Client: The target is the PTS system fructose-specific EIIABC component from bacteria.

Target sequence: MKISEILHRDAVVESLGAVTKREVLFELVEPLSRLHAELDQDRTVNILLEREKLGSTGVGEGIAIPHGKTPGLNEVIVSFGRSVQGVDFDALDGKPVHLFFLLMAPEGCAGSHLKALAKISRMLKDVPFRNRLMEARSAAELYRAIADQDDLC

Starting minibinder: EDDDEDIIKFIFSKVLKRALNRGGEDKEKLNEEIVEELVEEVEKNDDNDEKLEKKMEYVIFFIIQ

Predicted structure:
Amino acid sequence: MKISEILHRDAVVESLGAVTKREVLFELVEPLSRLHAELDQDRTVNILLEREKLGSTGVGEGIAIPHGKTPGLNEVIVSFGRSVQGVDFDALDGKPVHLFFLLMAPEGCAGSHLKALAKISRMLKDVPFRNRLMEARSAAELYRAIADQDDLC
Amino acid sequence: EDDDEDIIKFIFSKVLKRALNRGGEDKEKLNEEIVEELVEEVEKNDDNDEKLEKKMEYVIFFIIQ
């Protein structure tokens, strides 16, 4: 699976300004709602928040992979965002989250998001990759870092 | 209730036994094979068991890294 096929360049948020869980999800969904007219930003954020109630997707070490299923999609889509300051995202290790990969998956397709989750998790276990994301100086540099790591995994 | 855990344990055992019969395999290839089996198991589930999907998400996050 190639993350570059489901992550649009315009869905890379260089600098998340949010301080709360709801705010950061709102920022991460915003570019997806611009790229996909079938997505309502507020409804999509509510779907993501309902999923978060079942167990935080802030998996630790400054990483979160928020996800949810929504009507109107035919494929998994992804956005990425970085918060230099960190967000209180109720992460499982109690630490702020700096790197976000948000996934939206089609309804009625069981397990459609699992391959994307597995690929993203593999990419993020590489410490040099995480450091490159934190040191990037533009959305273009972030996208290139993601695309390069995607090719290596 | 824990039938989902039994399925996950069975998949791990099956993949690990297969790798042992081949004389071993590197960890990343094992992880890819486990993910493929987990996805296939979810796709076989006609009722789209949401509980099983959640457990597989955590397996992916914490065990396969």
């Amino acid at each position: 699976m190639k993350i570059s096929e489901i992550l649009h360049r315009d869905a890379v948020v260089e600098s998340l300004g949010a301080v709360t869980k709801r705010e950061v999800l709102f920022e991460l969904v915003e570019p997806l709602s611009r790229l996909h007219a079938e997505l309502d930003q507020d409804r999509t954020v509510n779907i993501l928040l309902e999923r978060e109630k079942l167990g935080s997707t802030g998996v630790g070490e400054g990483i979160a992979i928020p996800h949810g299923k929504t009507p109107g999609l035919n494929e998994v889509i992804v956005s990425f965002g970085r918060s230099v300051q960190g967000v209180d995202f109720d992460a499982l290790d109690g630490k702020p989250v700096h790197l976000f990969f948000l996934l939206m998956a089609p309804e009625g397709c069981a397990g459609s998001h699992l391959k994307a989750l597995a690929k993203i998790s593999r990419m993020l276990k590489d410490v040099p990759f995480r450091n490159r994301l934190m040191e990037a100086r533009s959305a273009a540099e972030l996208y290139r870092a993601i695309a390069d790591q995607d090719d290596l995994c | 209730e824990d039938d989902d855990e039994d399925i996950i344990k069975f998949i791990f055992s099956k993949v690990l036994k297969r790798a042992l019969n081949r004389g071993g395999e590197d960890k990343e290839k094992l992880n890819e094979e486990i993910v493929e089996e987990l996805v296939e198991e979810v796709e076989k589930n006609d009722d789209n068991d949401e509980k099983l999907e959640k457990k597989m998400e955590y397996v992916i996050f914490f065990i396969i890294q």

Consultant: All structures and effects on binding discussed here are computed predictions, not measurements.

Client: The first round is Glu32Lys, in the binder's second helix. Is it an upgrade over the starting sequence?

Consultant: The starting binder has no reliable placement on the target, so Glu32 has no partners to name. The edit is a predicted downgrade. The variant is also unplaced, leaving no contacts to explain why.

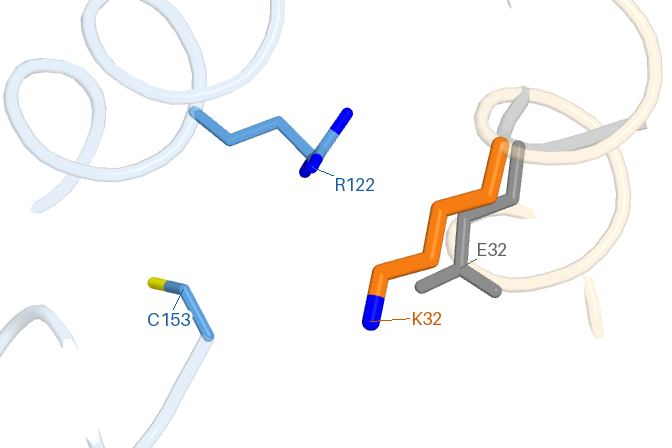
Glu32Lys is shown near target Arg122 and Cys153, with the old side chain gray, the new one orange and target residues blue. Only one of the repeated predictions is pictured each time, with dashes for its possible hydrogen bonds; the discussion ignores those that don't recur across predictions.

Client: Is Glu43Phe, in the same helix of that unplaced binder, an upgrade or a downgrade?

Consultant: Neither; it is predicted to be a sideways move. The binder still finds no definite site, and the start remains the parent sequence, the one we edit next.

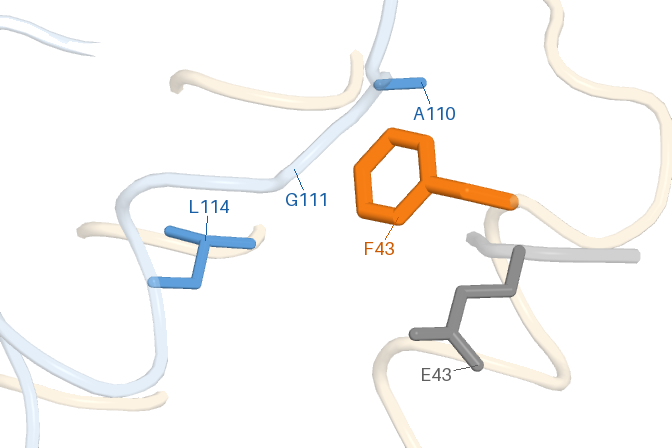
Glu43Phe is shown with target Ala110, Gly111 and Leu114.

Client: So if I introduce Glu53Lys in the third helix, also without known partners, does binding go down?

Consultant: Yes, predicted binding drops. The placement stays uncertain, so I can give no structural reason.

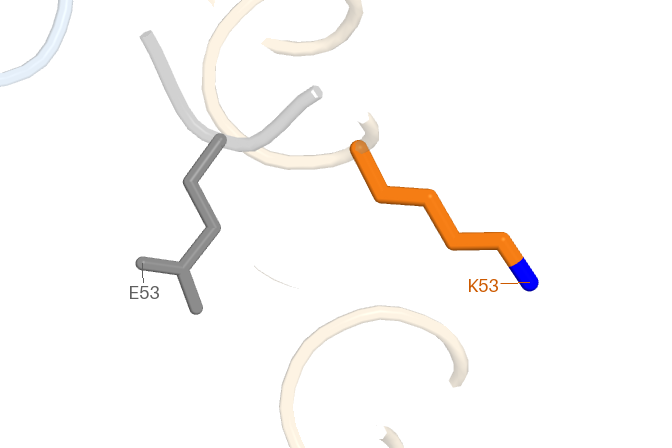
Glu53Lys is shown with the old binder laid onto the new pose and no target residue near enough to draw.

Client: How would you classify Val39Ile, in the second helix: enhancing, neutral or detrimental?

Consultant: Val39 has no contacts I can assign. The computed effect is enhancing, and this becomes the parent sequence. The binder now settles on a site, with Ile39 against target Leu114 and Lys115. The extra carbon probably improves the hydrophobic fit against that target helix.

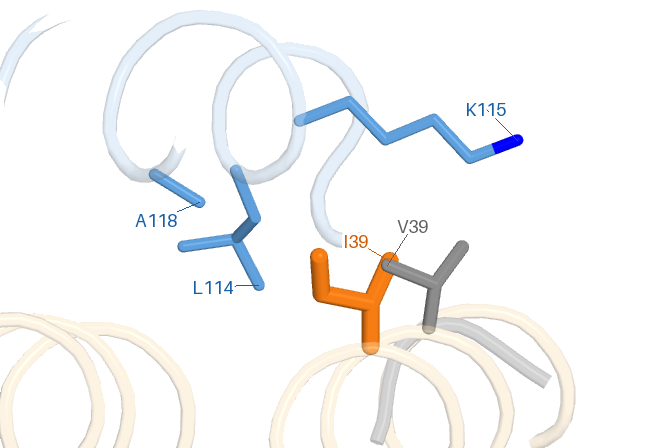
Val39Ile is shown with target Leu114, Lys115 and Ala118.

Client: If the binder now carried Glu53Arg, would binding get stronger?

Consultant: Glu53 forms a salt bridge with target Lys69, rests against Ala110 and hydrogen-bonds to the Gly111 backbone. With arginine, predicted binding would weaken sharply instead. The binder loses its clear placement, plausibly because a positive charge now faces the target's lysine.

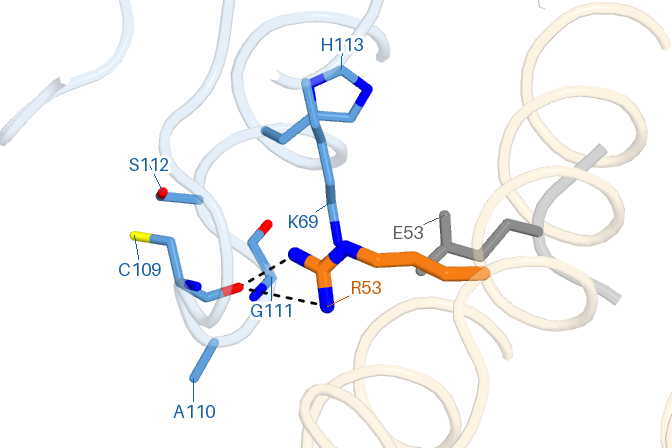
Glu53Arg is shown with target Lys69 and the stretch from Cys109 to His113.

Client: Is Ile60Lys, in the third helix, an upgrade over the parent sequence?

Consultant: Ile60 nestles against target Leu114 and Ala118. The edit is a large predicted downgrade, with no dependable binding mode. Burying a charge on that nonpolar patch is likely costly.

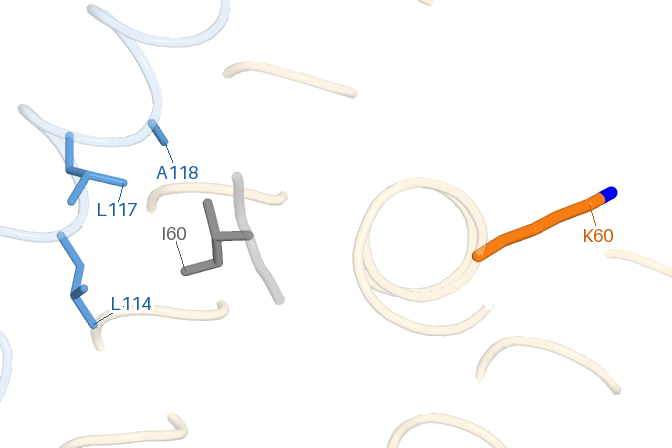
Ile60Lys is shown laid onto the earlier design's pose, beside target Leu114, Leu117 and Ala118.

Client: Back in the second helix, is Glu32Ser an upgrade or a downgrade?

Consultant: Glu32 only grazes target Arg122. Serine is a modelled downgrade, and the placement becomes uncertain. So faint a contact explains little, though attraction between opposite charges may help even at a distance.

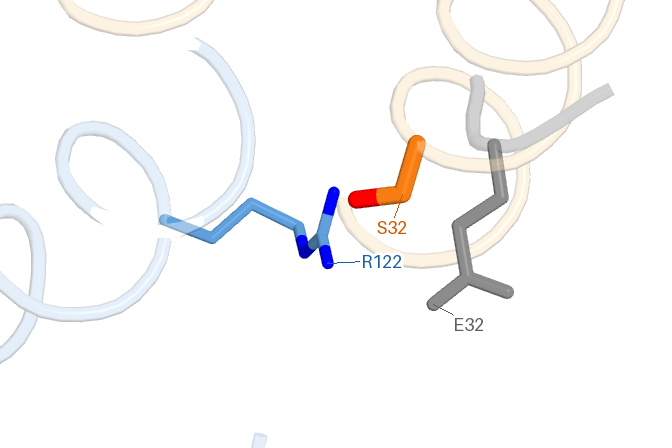
Glu32Ser is shown with target Arg122.

Client: If I introduce Glu53Val, replacing the glutamate that meets target Lys69, Ala110 and Gly111, does binding go down?

Consultant: Yes, it is expected to drop, and the binder has no settled position. Valine adds no positive charge, so losing the salt bridge and hydrogen bond may be harmful in itself.

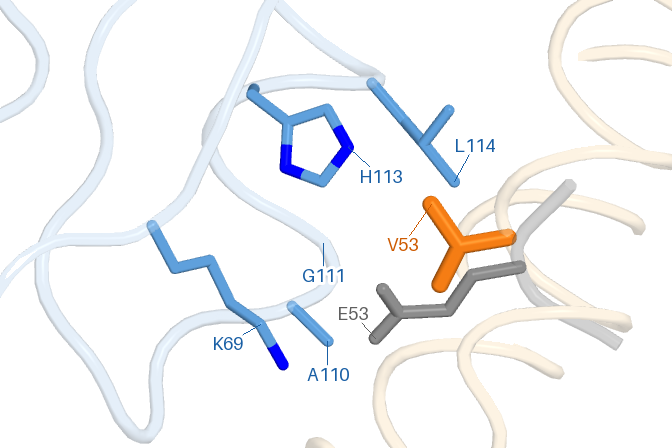
Glu53Val is shown with target Lys69, Ala110, Gly111, His113 and Leu114.

Client: How would you classify Lys29Pro together with Phe61Leu?

Consultant: Lys29, in the second helix, makes no lasting target contact, while Phe61, in the third, lies against target Val59 and Ser121. The pair is predicted to be strongly detrimental, leaving no trustworthy placement. Proline may disrupt the helix and leucine may underfill the ring's space, but their effects can't be separated.

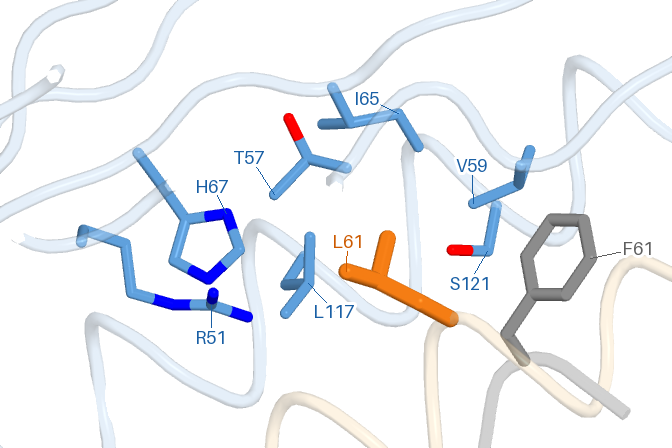
Phe61Leu is shown with target residues including Val59, Ile65, Leu117 and Ser121.

Client: Would binding get stronger with both Glu32Lys and Glu57His?

Consultant: Glu32 brushes target Arg122. Glu57, in the third helix, forms a salt bridge with target Arg51, hydrogen-bonds to His67 and His113, and touches Leu117. Predicted binding would weaken greatly instead, and the binder no longer docks convincingly. Losing two acids near target arginines could explain it, though neither edit can be blamed alone.

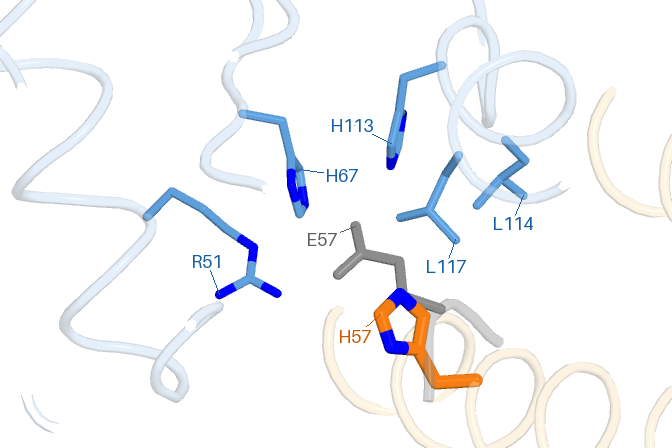
Glu57His is shown laid onto the earlier design's pose, with target Arg51, His67, His113, Leu114 and Leu117.

Client: Is Asn48Glu an upgrade over the parent sequence, which still carries only Val39Ile?

Consultant: Asn48, in the loop between the second and third helices, just reaches target Lys69. Yes, it's a predicted upgrade, and it is carried forward. Glu48 forms a salt bridge with that lysine, hydrogen-bonds to the backbone of target Gly108 and Cys109, and lies along both and Ala110. A longer, negatively charged side chain seems well suited to reaching the lysine and the target loop at once.

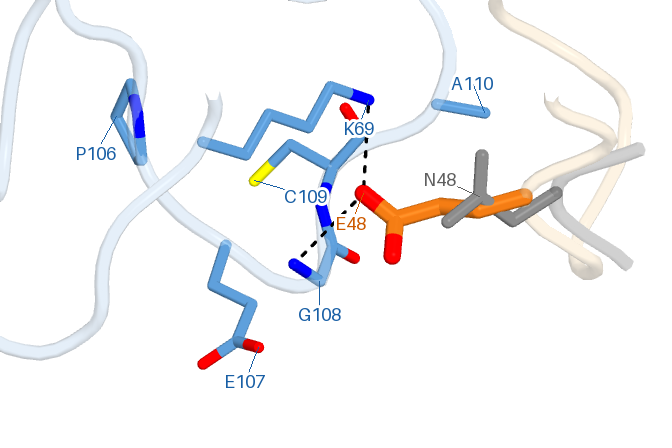
Asn48Glu is shown with target Lys69 and the stretch from Pro106 to Ala110.

Client: Is Ile64Val, at the end of the third helix, an upgrade or a downgrade?

Consultant: Ile64 contacts target Ala118, Ser121 and Arg122, and its backbone hydrogen-bonds to Lys125. Valine is a predicted downgrade. It keeps target Ser121 and Arg122 but loses the other partners, probably because it is shorter. Elsewhere, binder Glu48 loses its packing against target Gly108, as does binder Glu50 against target Leu54.

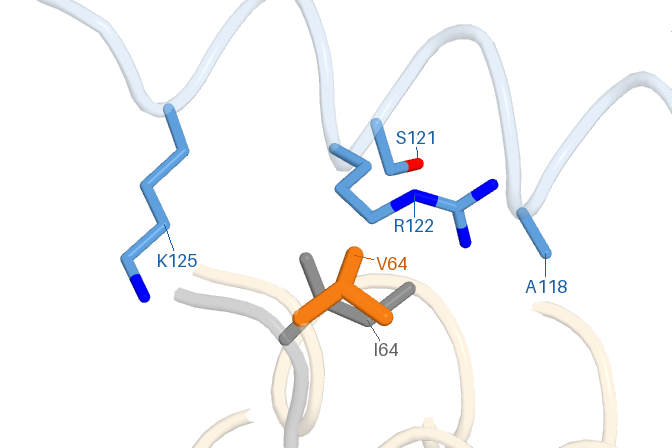
Ile64Val is shown with target Ala118, Ser121, Arg122 and Lys125.

Client: So if I introduce Phe61Met, replacing the ring beside target Val59 and Ser121, does binding go down?

Consultant: Yes, modelled binding drops. Methionine keeps target Val59 and trades Ser121 for His67 and Leu117. Although binder Glu32 now leans on target Arg122, binder Glu50 and Lys54 lose interactions with target Leu54, and binder Tyr58 leaves target Leu92. The rigid ring may seat the third helix better than a flexible chain does.

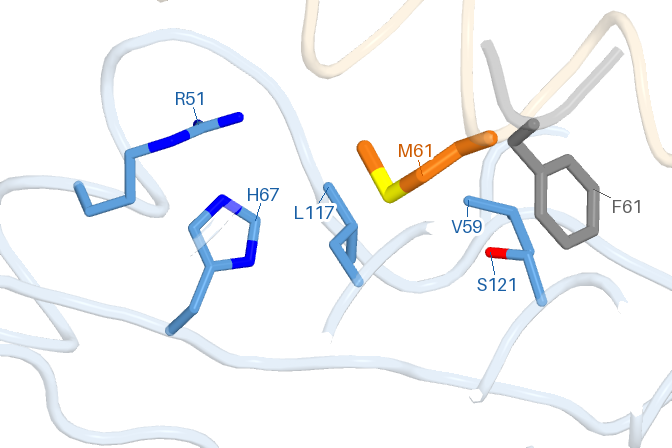
Phe61Met is shown with target Arg51, Val59, His67, Leu117 and Ser121.

Client: Is Lys54Gln, in the third helix, enhancing, neutral or detrimental?

Consultant: Binder Lys54 touches target Leu54 and hydrogen-bonds to its backbone. The edit is computed to be enhancing and joins the parent sequence. Gln54 rests against target Arg51, and binder Glu43 gains a salt bridge with target Lys115, although binder Glu48 loses its hydrogen bond to target Cys109. Removing a positive charge beside the arginine probably eases repulsion.

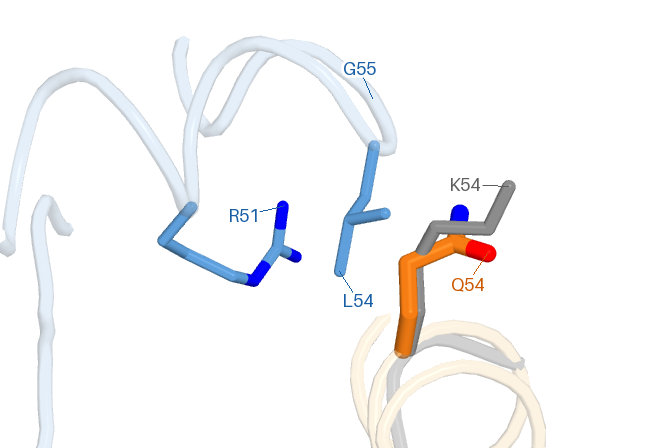
Lys54Gln is shown with target Arg51, Leu54 and Gly55.

Client: If the third helix carried Met56Leu and Glu57Ala, would binding get stronger?

Consultant: Met56 has no consistent target contact, while Glu57 engages target Arg51, His67, His113 and Leu117. Yes, predicted binding would get stronger, and both edits are kept. Leu56 skims target Leu114, and Ala57 only lightly meets target Arg51, His67, Leu114 and Leu117, which hardly explains the gain.

Elsewhere, binder Glu28 gains a salt bridge with target Lys125, and binder Tyr58 and Phe62 reach target Gly55 and Val59, respectively. Perhaps the pair lets the helix settle more favorably, but neither edit can take the credit alone.

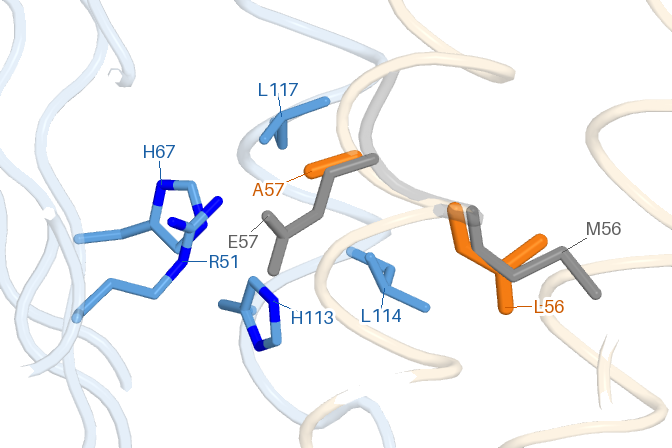
Met56Leu and Glu57Ala are shown with target Arg51, His67, His113, Leu114 and Leu117.

Client: Is Ile64Val an upgrade over this new parent sequence?

Consultant: Ile64 still meets target Ala118, Ser121, Arg122 and Lys125. No, it's again a predicted downgrade, with valine holding only target Ser121 and Arg122. Binder Glu53 gains contact with target Ala110, but binder Glu32 loses a salt bridge with target Arg122, and binder Phe62 leaves target Val59. Isoleucine's extra reach appears to matter in both backgrounds.

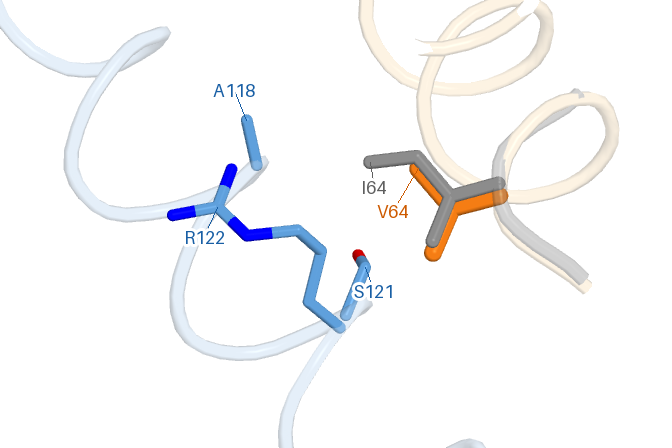
Ile64Val is shown with target Ala118, Ser121 and Arg122.

Client: Which design is best overall?

Consultant: The one carrying Val39Ile, Asn48Glu, Lys54Gln, Met56Leu and Glu57Ala. It is predicted to bind far better than the start, with a confidently modelled interface.

Final sequence: EDDDEDIIKFIFSKVLKRALNRGGEDKEKLNEEIVEELIEEVEKNDDEDEKLEQKLAYVIFFIIQ

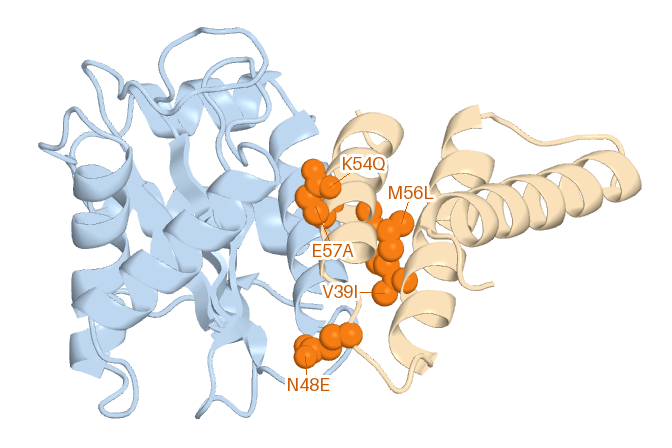
The final complex is shown with the target pale blue, the binder pale orange and side chains that differ from the start as orange spheres.

Client: So what does this target want from a binder?

Consultant: The predictions favor a hydrophobic center with acids around it. Binder Ile39, Ile60 and Ile64 cover the target helix from Leu114 to Arg122. The binder's aromatic Tyr58, Phe61 and Phe62 cover the neighboring surface around target Val59, Ile65 and Leu92. Binder Glu48 and Glu53 both pair with target Lys69 and hydrogen-bond to the nearby loop backbone, while binder Glu28, Glu32 and Glu43 meet target Lys125, Arg122 and Lys115, respectively.

Near target Arg51, the predictions prefer neutral glutamine to lysine at binder position 54. They also favor alanine at 57 when paired with leucine at 56, so not every salt bridge needs keeping. They disfavor a positive charge at binder positions 32, 53 and 60, loss of the acid at 32 or 53, valine at 39 or 64, and methionine in place of the ring at 61.